# Reshaping a nanobody against flagellar FliJ

Our target is the flagellar protein FliJ from Rhodanobacteraceae.

Here is its sequence: MPSRADRLQPVVDLAAEKAEDATRALAAQQRALADAERQLTELRRYRNEYAEMPSGIGVSALLNRQQFLQKIDVAIVQQLGEVQRRERALDRARKDWTDARGRAKALDTVTTRYREQERKTQDRREQEQADERSQYRRPPRSEG

And here is our starting nanobody, numbered sequentially along the chain: EVQLVESGGGLVQAGGSLRLSCVASGITISDDVMAWYRQPPGNERDWVATISKREILYADSVKGRFTVSRDNAKNTLYLQMNSLEPEDTATYYCWDASDEIWGQGTLVTVSS

Predicted structure:
């Protein structure tokens, strides 16, 4: 007959699988945030390099420069928003990971406790049966 | 529901000052990336200023004249506009990155 621990094992296994999934999701969000921060750094570098380039002399050249710098600035603002969204997604993934790992550990602890209790119970039963067999195998009293 | 509501716009003479407010409801804006944009009559919406937890950025055209700030207790973003010029005439919009939402706008008219 399957033990209590054996009946619980599929739940323990599923929890462990979910914790591994959460670990992979956390790593993916860490990479996504790093990528978003890299893009922000590149936009800032590009903006600075463009702003320090010599421009042509004249009203048309100055207006074109201003319009392009404004477009880069809008992209930076949008990228700041993207970094924030990735930071929050990472926070959610970290919370999910903590919860999933905690659940998996709790279930493993319970299952381990059940297996130890079941082993002690079985050891007691085996000792009792061995005692009974020794009693039945004792030679009859023949001495007086 | 999530809303941003701007106020404080009006008619002001060149050289004057106005303070715009953007009150958020349905979200908490502390540490959010938020921005002010403006749309001059007949033109595209232009970026004005951004506040994040790390930095504050201004468009070159408003540096030194405009100041963005926020009051987390009142859940409100502000834009202090000093030394206003007729070119600052626009409808000013508040934007929040969390839900990518816009307010309805508040009109600022700067007369010469």
């Amino acid at each position: 007959m399957p033990s209590r621990a054996d009946r619980l094992q599929p739940v323990v296994d599923l929890a462990a699988e979910k914790a591994e999934d959460a670990t992979r999701a956390l790593a993916a969000q860490q990479r996504a945030l790093a990528d978003a921060e890299r893009q922000l750094t590149e936009l800032r570098r590009y903006r600075n390099e463009y702003a320090e380039m010599p421009s042509g002399i004249g009203v048309s050249a100055l207006l074109n420069r201003q319009q392009f710098l404004q477009k880069i600035d809008v992209a930076i603002v949008q990228q700041l928003g993207e970094v924030q969204r990735r930071e929050r997604a990472l926070d959610r993934a970290r919370k999910d990971w903590t919860d999933a790992r905690g659940r998996a550990k709790a279930l493993d602890t319970v299952t381990t406790r059940y297996r130890e209790q079941e082993r002690k119970t079985q050891d007691r039963r085996e000792q009792e049966q061995a005692d009974e067999r020794s009693q039945y195998r004792r030679p009859p009293r023949s001495e007086g | 529901e999530v809303q941003l509501v701007e106020s404080g716009g009006g008619l002001v003479q060149a050289g004057g000052s106005l303070r715009l407010s953007c009150v958020a409801s349905g979200i908490t804006i502390s540490d959010d990336v938020m921005a002010w944009y403006r749309q001059p009559p007949g033109n595209e919406r232009d970026w004005v200023a951004t506040i994040s937890k790390r930095e504050i950025l201004y468009a070159d055209s408003v540096k030194g004249r405009f100041t963005v700030s926020r009051d987390n207790a009142k859940n409100t973003l502000y834009l202090q506009m000093n030394s206003l010029e007729p070119e600052d005439t626009a409808t000013y919009y508040c934007w929040d990155a969390s839900d990518e939402i816009w307010g309805q706008g508040t009109l600022v008219t700067v007369s010469s």

Every structure and every effect on binding you will hear about is a computer prediction rather than a laboratory measurement.

## Round 1: Asp31→Leu

We begin in the nanobody's CDR1 loop, where Asp31 just grazes the target's Gln84 and Arg88. Under Asp31→Leu, the interface is predicted to become far weaker. The variant has no reliable bound arrangement, so I cannot show you new contacts. Perhaps a greasy side chain is a poor substitute for an acid beside these polar neighbours.

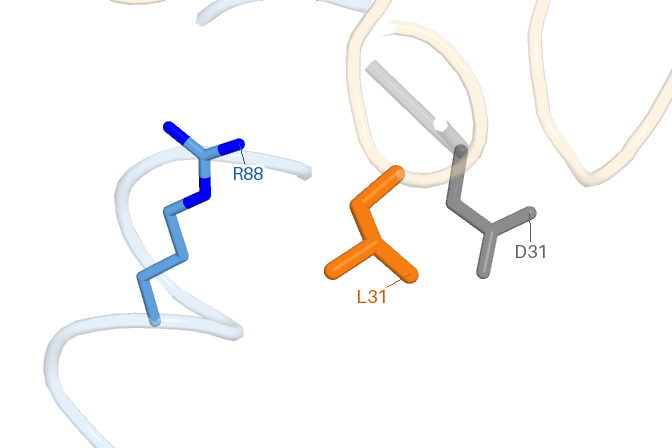
Asp31→Leu near target Arg88, with the old side chain in gray, the new one in orange and the target in blue. Dashes in these pictures mark polar contacts in a single prediction; the text follows the consensus of the predictions, so the two can differ.

## Round 2: Ser98→Arg

Over in CDR3, our Ser98 hydrogen-bonds to the target's Gln84 and Arg88. Under Ser98→Arg, predicted binding is essentially unaffected. The new arginine lies against target Arg88, bringing two positive charges together. Their repulsion may cancel whatever the added contact offers. We keep the starting design.

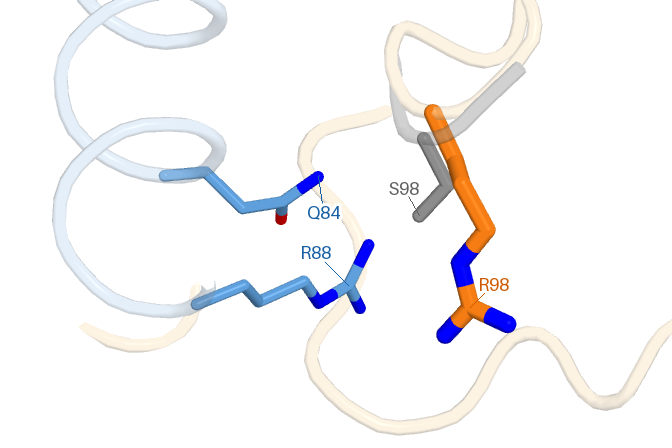
Ser98→Arg with the target's Gln84 and Arg88.

## Round 3: Ala35→Leu

Now take Ala35 in CDR1, whose methyl group brushes the target's Val77. We swap in leucine, and the computed verdict is strongly destabilizing for binding. No convincing complex emerges. Leucine and valine are chemically compatible, so I suspect the trouble is a lack of room.

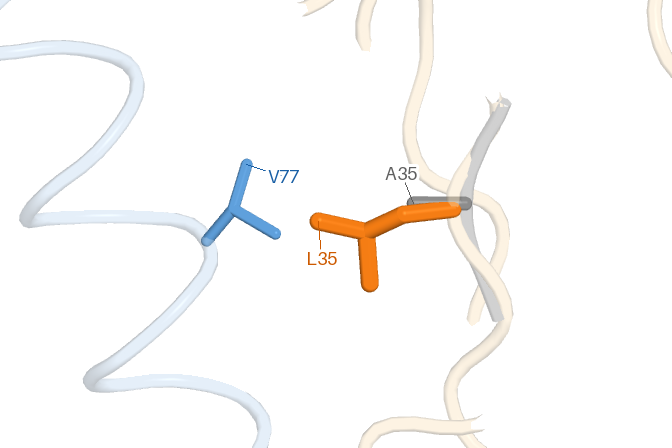
Ala35→Leu beside target Val77, with the variant laid onto the earlier design's pose.

## Round 4: Asp31→Asn

Back to our Asp31 and its light contact with target Gln84 and Arg88. Asparagine keeps the shape and removes the charge. The expected effect on affinity is detrimental. Asn31 still skims Gln84, but no longer Arg88. That suggests the negative charge matters here, and the aspartate stays.

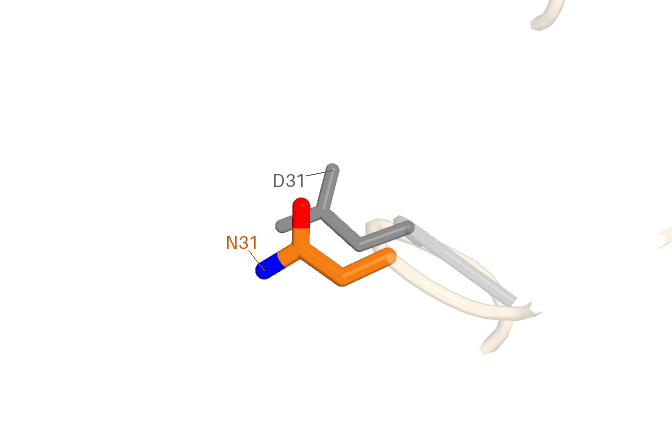
Asp31→Asn, with no target residue close enough to be drawn.

## Round 5: Ala35→Phe

This swap puts an aromatic ring in place of our Ala35, at the fringe of target Val77. The modelled outcome is a severely destabilized complex. Once again, the nanobody finds no dependable placement. Leucine and phenylalanine both point toward a site that needs a small residue.

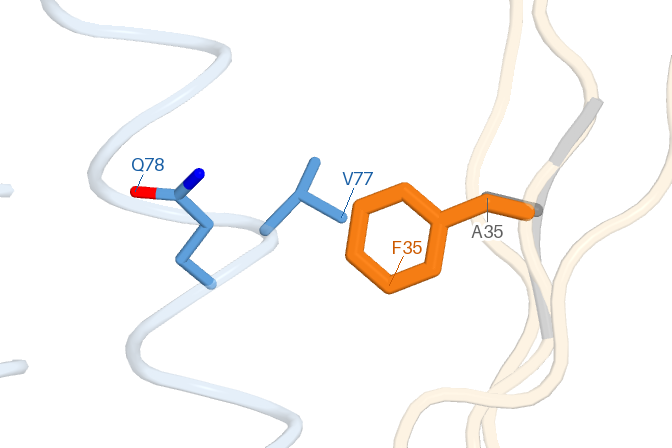
Ala35→Phe with target Val77 and Gln78, the variant laid onto the earlier design's pose.

## Round 6: Glu55→Asp

In CDR2, our Glu55 forms a salt bridge with the target's Arg44. Aspartate offers the same charge, one carbon shorter. Owing to this swap, the complex is predicted to weaken. The resulting arrangement is too uncertain to read, but the acid may need glutamate's length to reach its partner. The starting design remains the running best.

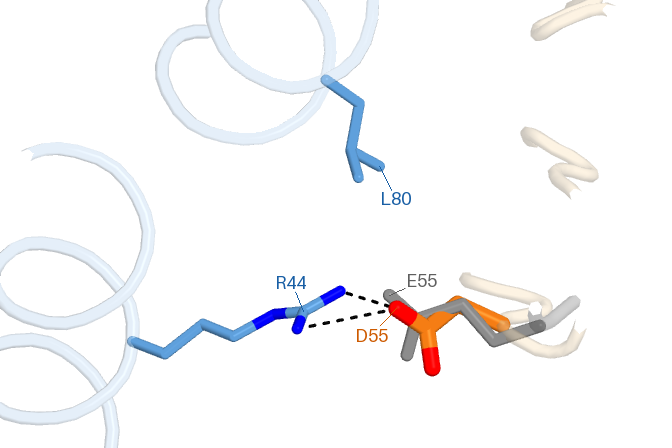
Glu55→Asp with the target's Arg44 and Leu80.

## Round 7: Ser52→Thr

Also in CDR2 is Ser52, which has no consistent contact with the target. Under Ser52→Thr, the interface is predicted to become stronger. Thr52 now nestles against target Leu80, although our Arg54 loses its salt bridge to target Glu37. Threonine is serine with an extra methyl, and that small hydrophobic addition plausibly outweighs the loss. This variant becomes the running best.

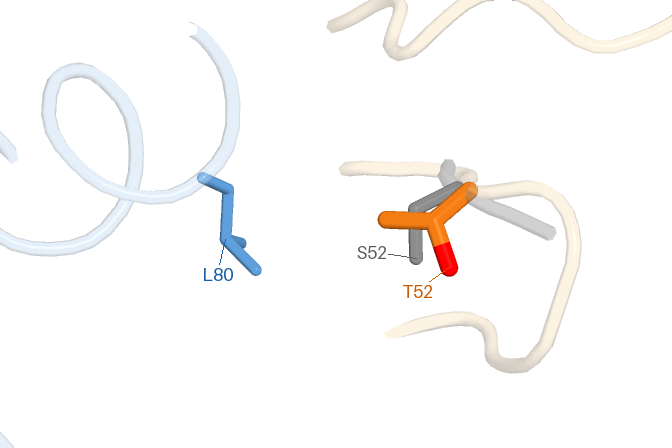
Ser52→Thr next to target Leu80.

## Round 8: Leu57→Tyr

With Thr52 in place, we turn to Leu57 in CDR2, which lightly touches the target's Arg44 and Leu80. Under Leu57→Tyr, predicted binding is much worse. There is no trustworthy complex to inspect. My guess is that the longer, rigid ring crowds the area, so even a marginal contact can leave little freedom. We keep Leu57.

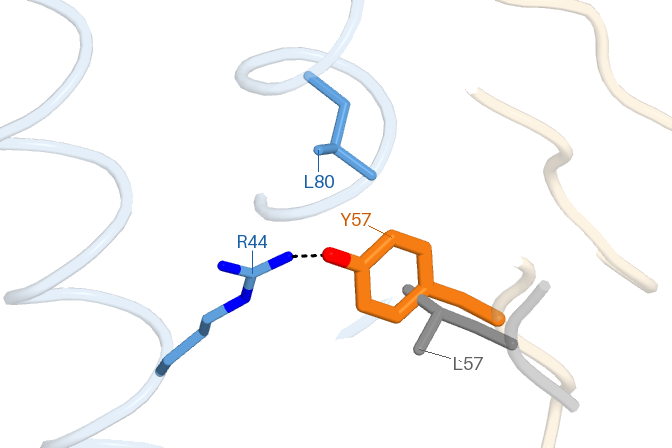
Leu57→Tyr with the target's Arg44 and Leu80.

## Round 9: Asp32→Leu

Our Asp32, in CDR1, makes a salt bridge to the target's Arg88. For the swap to leucine, the computed verdict is roughly neutral for binding. The bridge disappears, and Leu32 rests against target Gln84. It looks like an even exchange of charge pairing for packing, and the running best is unchanged.

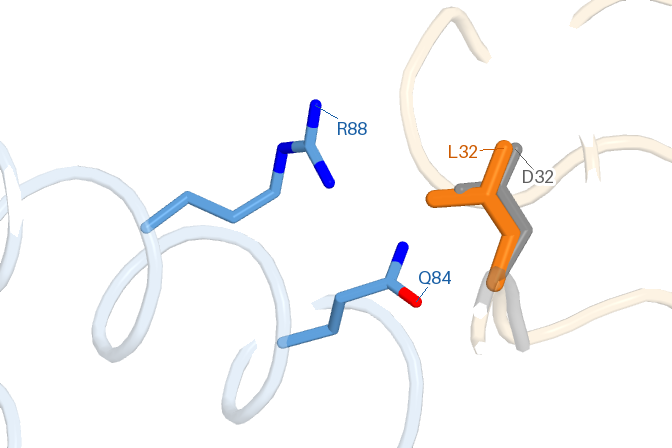
Asp32→Leu with the target's Gln84 and Arg88.

## Round 10: Ser98→Val

We return to Ser98 in CDR3 and its hydrogen bonds to target Gln84 and Arg88, this time trying valine. The expected effect on affinity is beneficial. Val98 sits against target Gln84 and makes a backbone hydrogen bond with target Arg85. Elsewhere, our Asp31 gains a backbone hydrogen bond with Gln84.

Remember that glutamine and arginine have hydrocarbon stems beneath their polar tips. A compact nonpolar side chain can lean on those, which may seat the loops better. Val98 joins Thr52 in the running best.

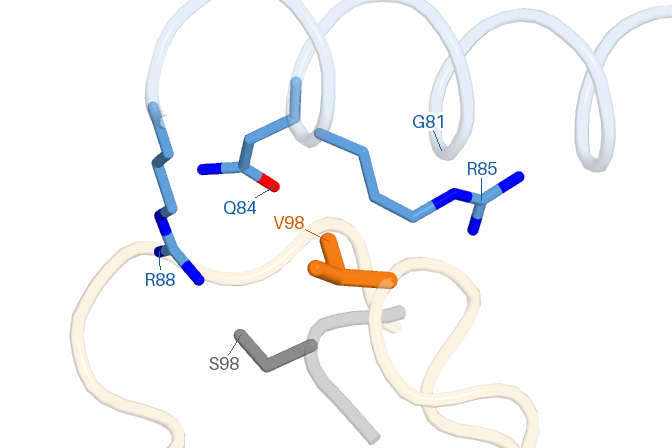
Ser98→Val with the target's Gly81, Gln84, Arg85 and Arg88.

## Round 11: Asp32→Gly

Here we remove the side chain of our Asp32, which is still paired with target Arg88. The modelled outcome is a greatly destabilized complex. Gly32 keeps only faint contact with target Gln84 and Arg88. The missing salt bridge is unlikely to be the whole story, since leucine gave it up at no apparent cost. Glycine may instead leave a gap or make CDR1 too flexible. We set it aside.

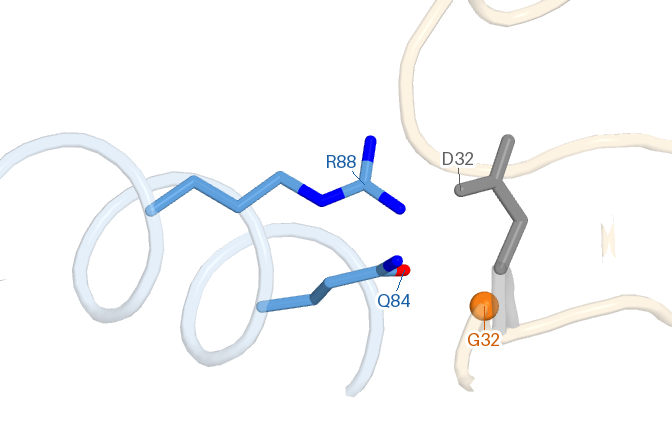
Asp32→Gly with the target's Gln84 and Arg88.

## Round 12: Lys53→Arg

Lys53, in our CDR2, forms a salt bridge with the target's Glu87. With Lys53→Arg, the complex is predicted to hold about as before. Arg53 makes the same bridge, and our framework Asp46 picks up contact with target Gln70. Either positive side chain seems to serve, so we stay with lysine.

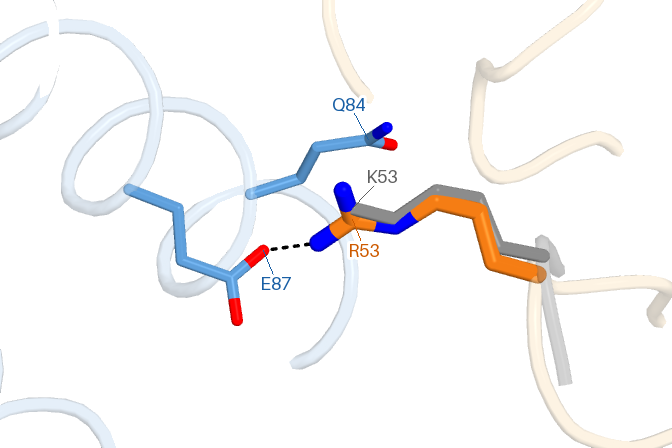
Lys53→Arg with the target's Gln84 and Glu87.

## Round 13: Asp31→Leu

In the running best, our Asp31 now has a backbone hydrogen bond with target Gln84. Under Asp31→Leu in this setting, the interface is predicted to become far weaker. As before, no credible complex forms. Leucine could in principle keep a backbone bond, so I infer that the acidic side chain contributes something itself, perhaps attraction to target Arg88 or support for the loop. That fits the asparagine result too.

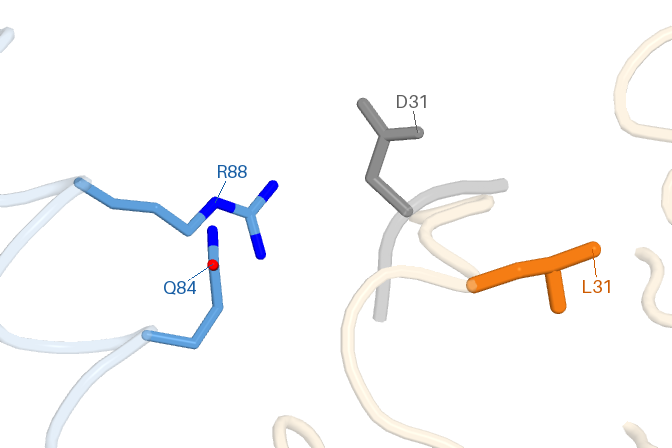
Asp31→Leu with the target's Gln84 and Arg88.

## Round 14: Asp32→Leu

We also revisit our Asp32, with its salt bridge to target Arg88, now that Val98 is present. Under Asp32→Leu, predicted binding is better. Yet Leu32 makes only glancing contact with target Gln84 and Arg88, so the contacts do not explain the gain.

Notice that this same swap was neutral in round 9, and Val98 is the only difference between the two backgrounds. Both positions face the same part of the target, so one may influence how the other settles. We carry Leu32 into the running best.

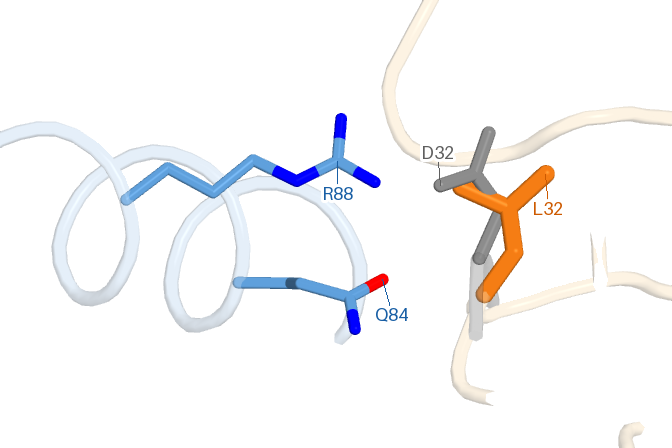
Asp32→Leu in the design carrying Val98, with the target's Gln84 and Arg88.

## Round 15: Glu55→Val

Consider again our Glu55 in CDR2, salt-bridged to target Arg44. We swap in valine, and the computed verdict is destabilizing for binding. Val55 has no lasting contact with the target. Valine lacks the charge, and aspartate lacked the length, so this position probably needs both. Glu55 stays.

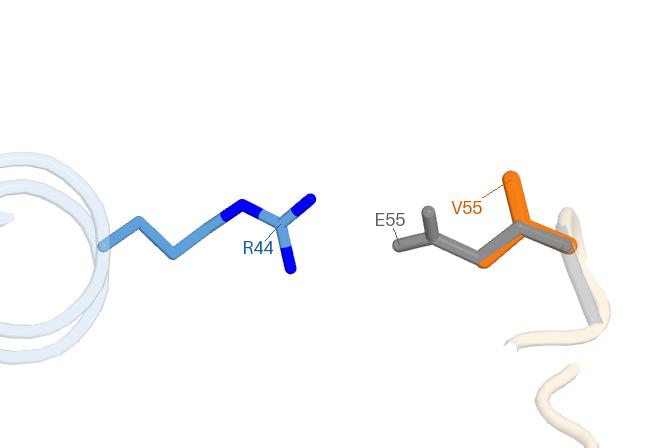
Glu55→Val near target Arg44.

## Round 16: Val98→Tyr

Our Val98 now lies against target Gln84 and Arg85, with a backbone hydrogen bond to the latter. The expected effect of Val98→Tyr on affinity is detrimental. Tyr98 preserves those contacts and even reaches target Arg88, so the contacts alone do not account for the decline. Together with the earlier arginine, it hints that a compact side chain suits this spot better than a long one. We keep valine.

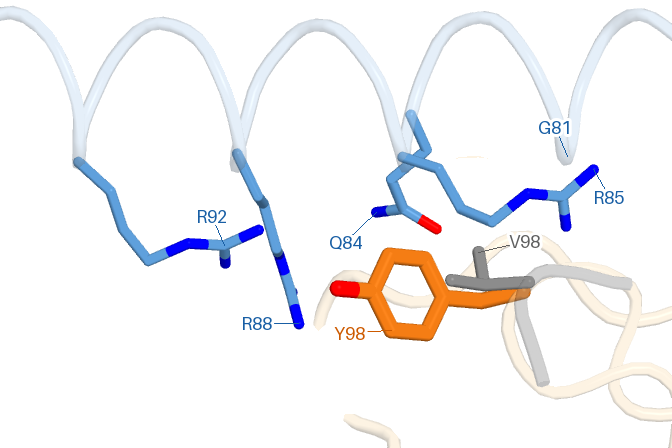
Val98→Tyr with the target's Gly81, Gln84, Arg85, Arg88 and Arg92.

## Round 17: Thr50→Leu

Thr50, in our CDR2, makes slight contact with the target's Val77 and Leu80. The modelled outcome of Thr50→Leu is a sharply destabilized complex. Leu50 does press against Val77, and our Val33 gains contact with target Gly81, but our Thr52 comes away from Leu80. The extra bulk may shift the nanobody and undo the packing gained in round 7. Thr50 stays.

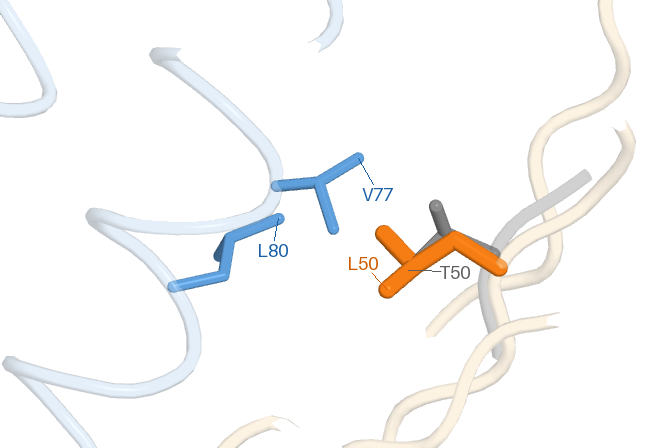
Thr50→Leu with the target's Val77 and Leu80.

## What FliJ asks of a binder

Our best design overall carries Asp32→Leu + Ser52→Thr + Ser98→Val. It is predicted to bind far better than the starting nanobody, with moderate confidence in the modelled interface.

Here is its sequence: EVQLVESGGGLVQAGGSLRLSCVASGITISDLVMAWYRQPPGNERDWVATITKREILYADSVKGRFTVSRDNAKNTLYLQMNSLEPEDTATYYCWDAVDEIWGQGTLVTVSS

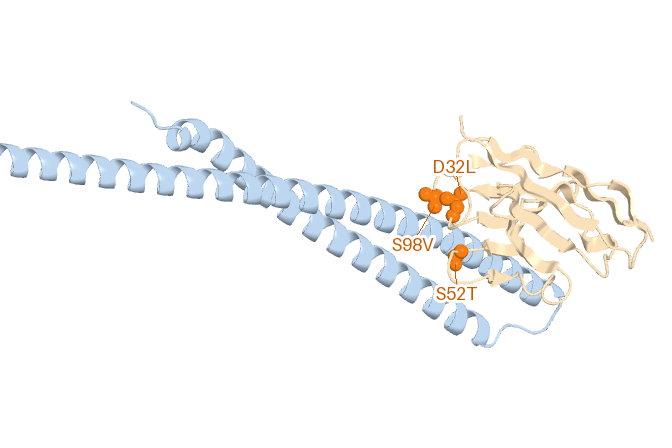
The whole final complex, with the target in pale blue, the nanobody in pale orange and the side chains that differ from the start as orange spheres.

So what should you take away? The predictions favor close, compact packing along the target helix from Asp73 to Arg88. Our Trp47 covers target Asp73 and Val77, Thr52 meets Leu80, Val33 lies on Leu80 and Gln84, and Val98 rests on Gln84 and Arg85. Backbone hydrogen bonds link our Asp31 and Val33 to target Gln84, and our Ala97 and Val98 to target Arg85.

Around that packing, the modelled complex pairs opposite charges: our Glu55 with target Arg44, our Arg54 with target Glu87, and our Glu100 with target Arg85. We never varied Trp47, Val33, Arg54, Ala97 or Glu100, so their roles rest on the structure alone.

On the nanobody, the predictions favor aspartate at 31, the reach and charge of glutamate at 55, threonine at 52 and valine at 98. Position 53 accepts lysine or arginine. Position 32 seems to need a side chain, with leucine preferred once Val98 is present. They argue against glycine at 32, against shortening or neutralizing the acid at 55, against removing the charge at 31, and against larger residues in place of Ala35, Thr50, Leu57 or Val98.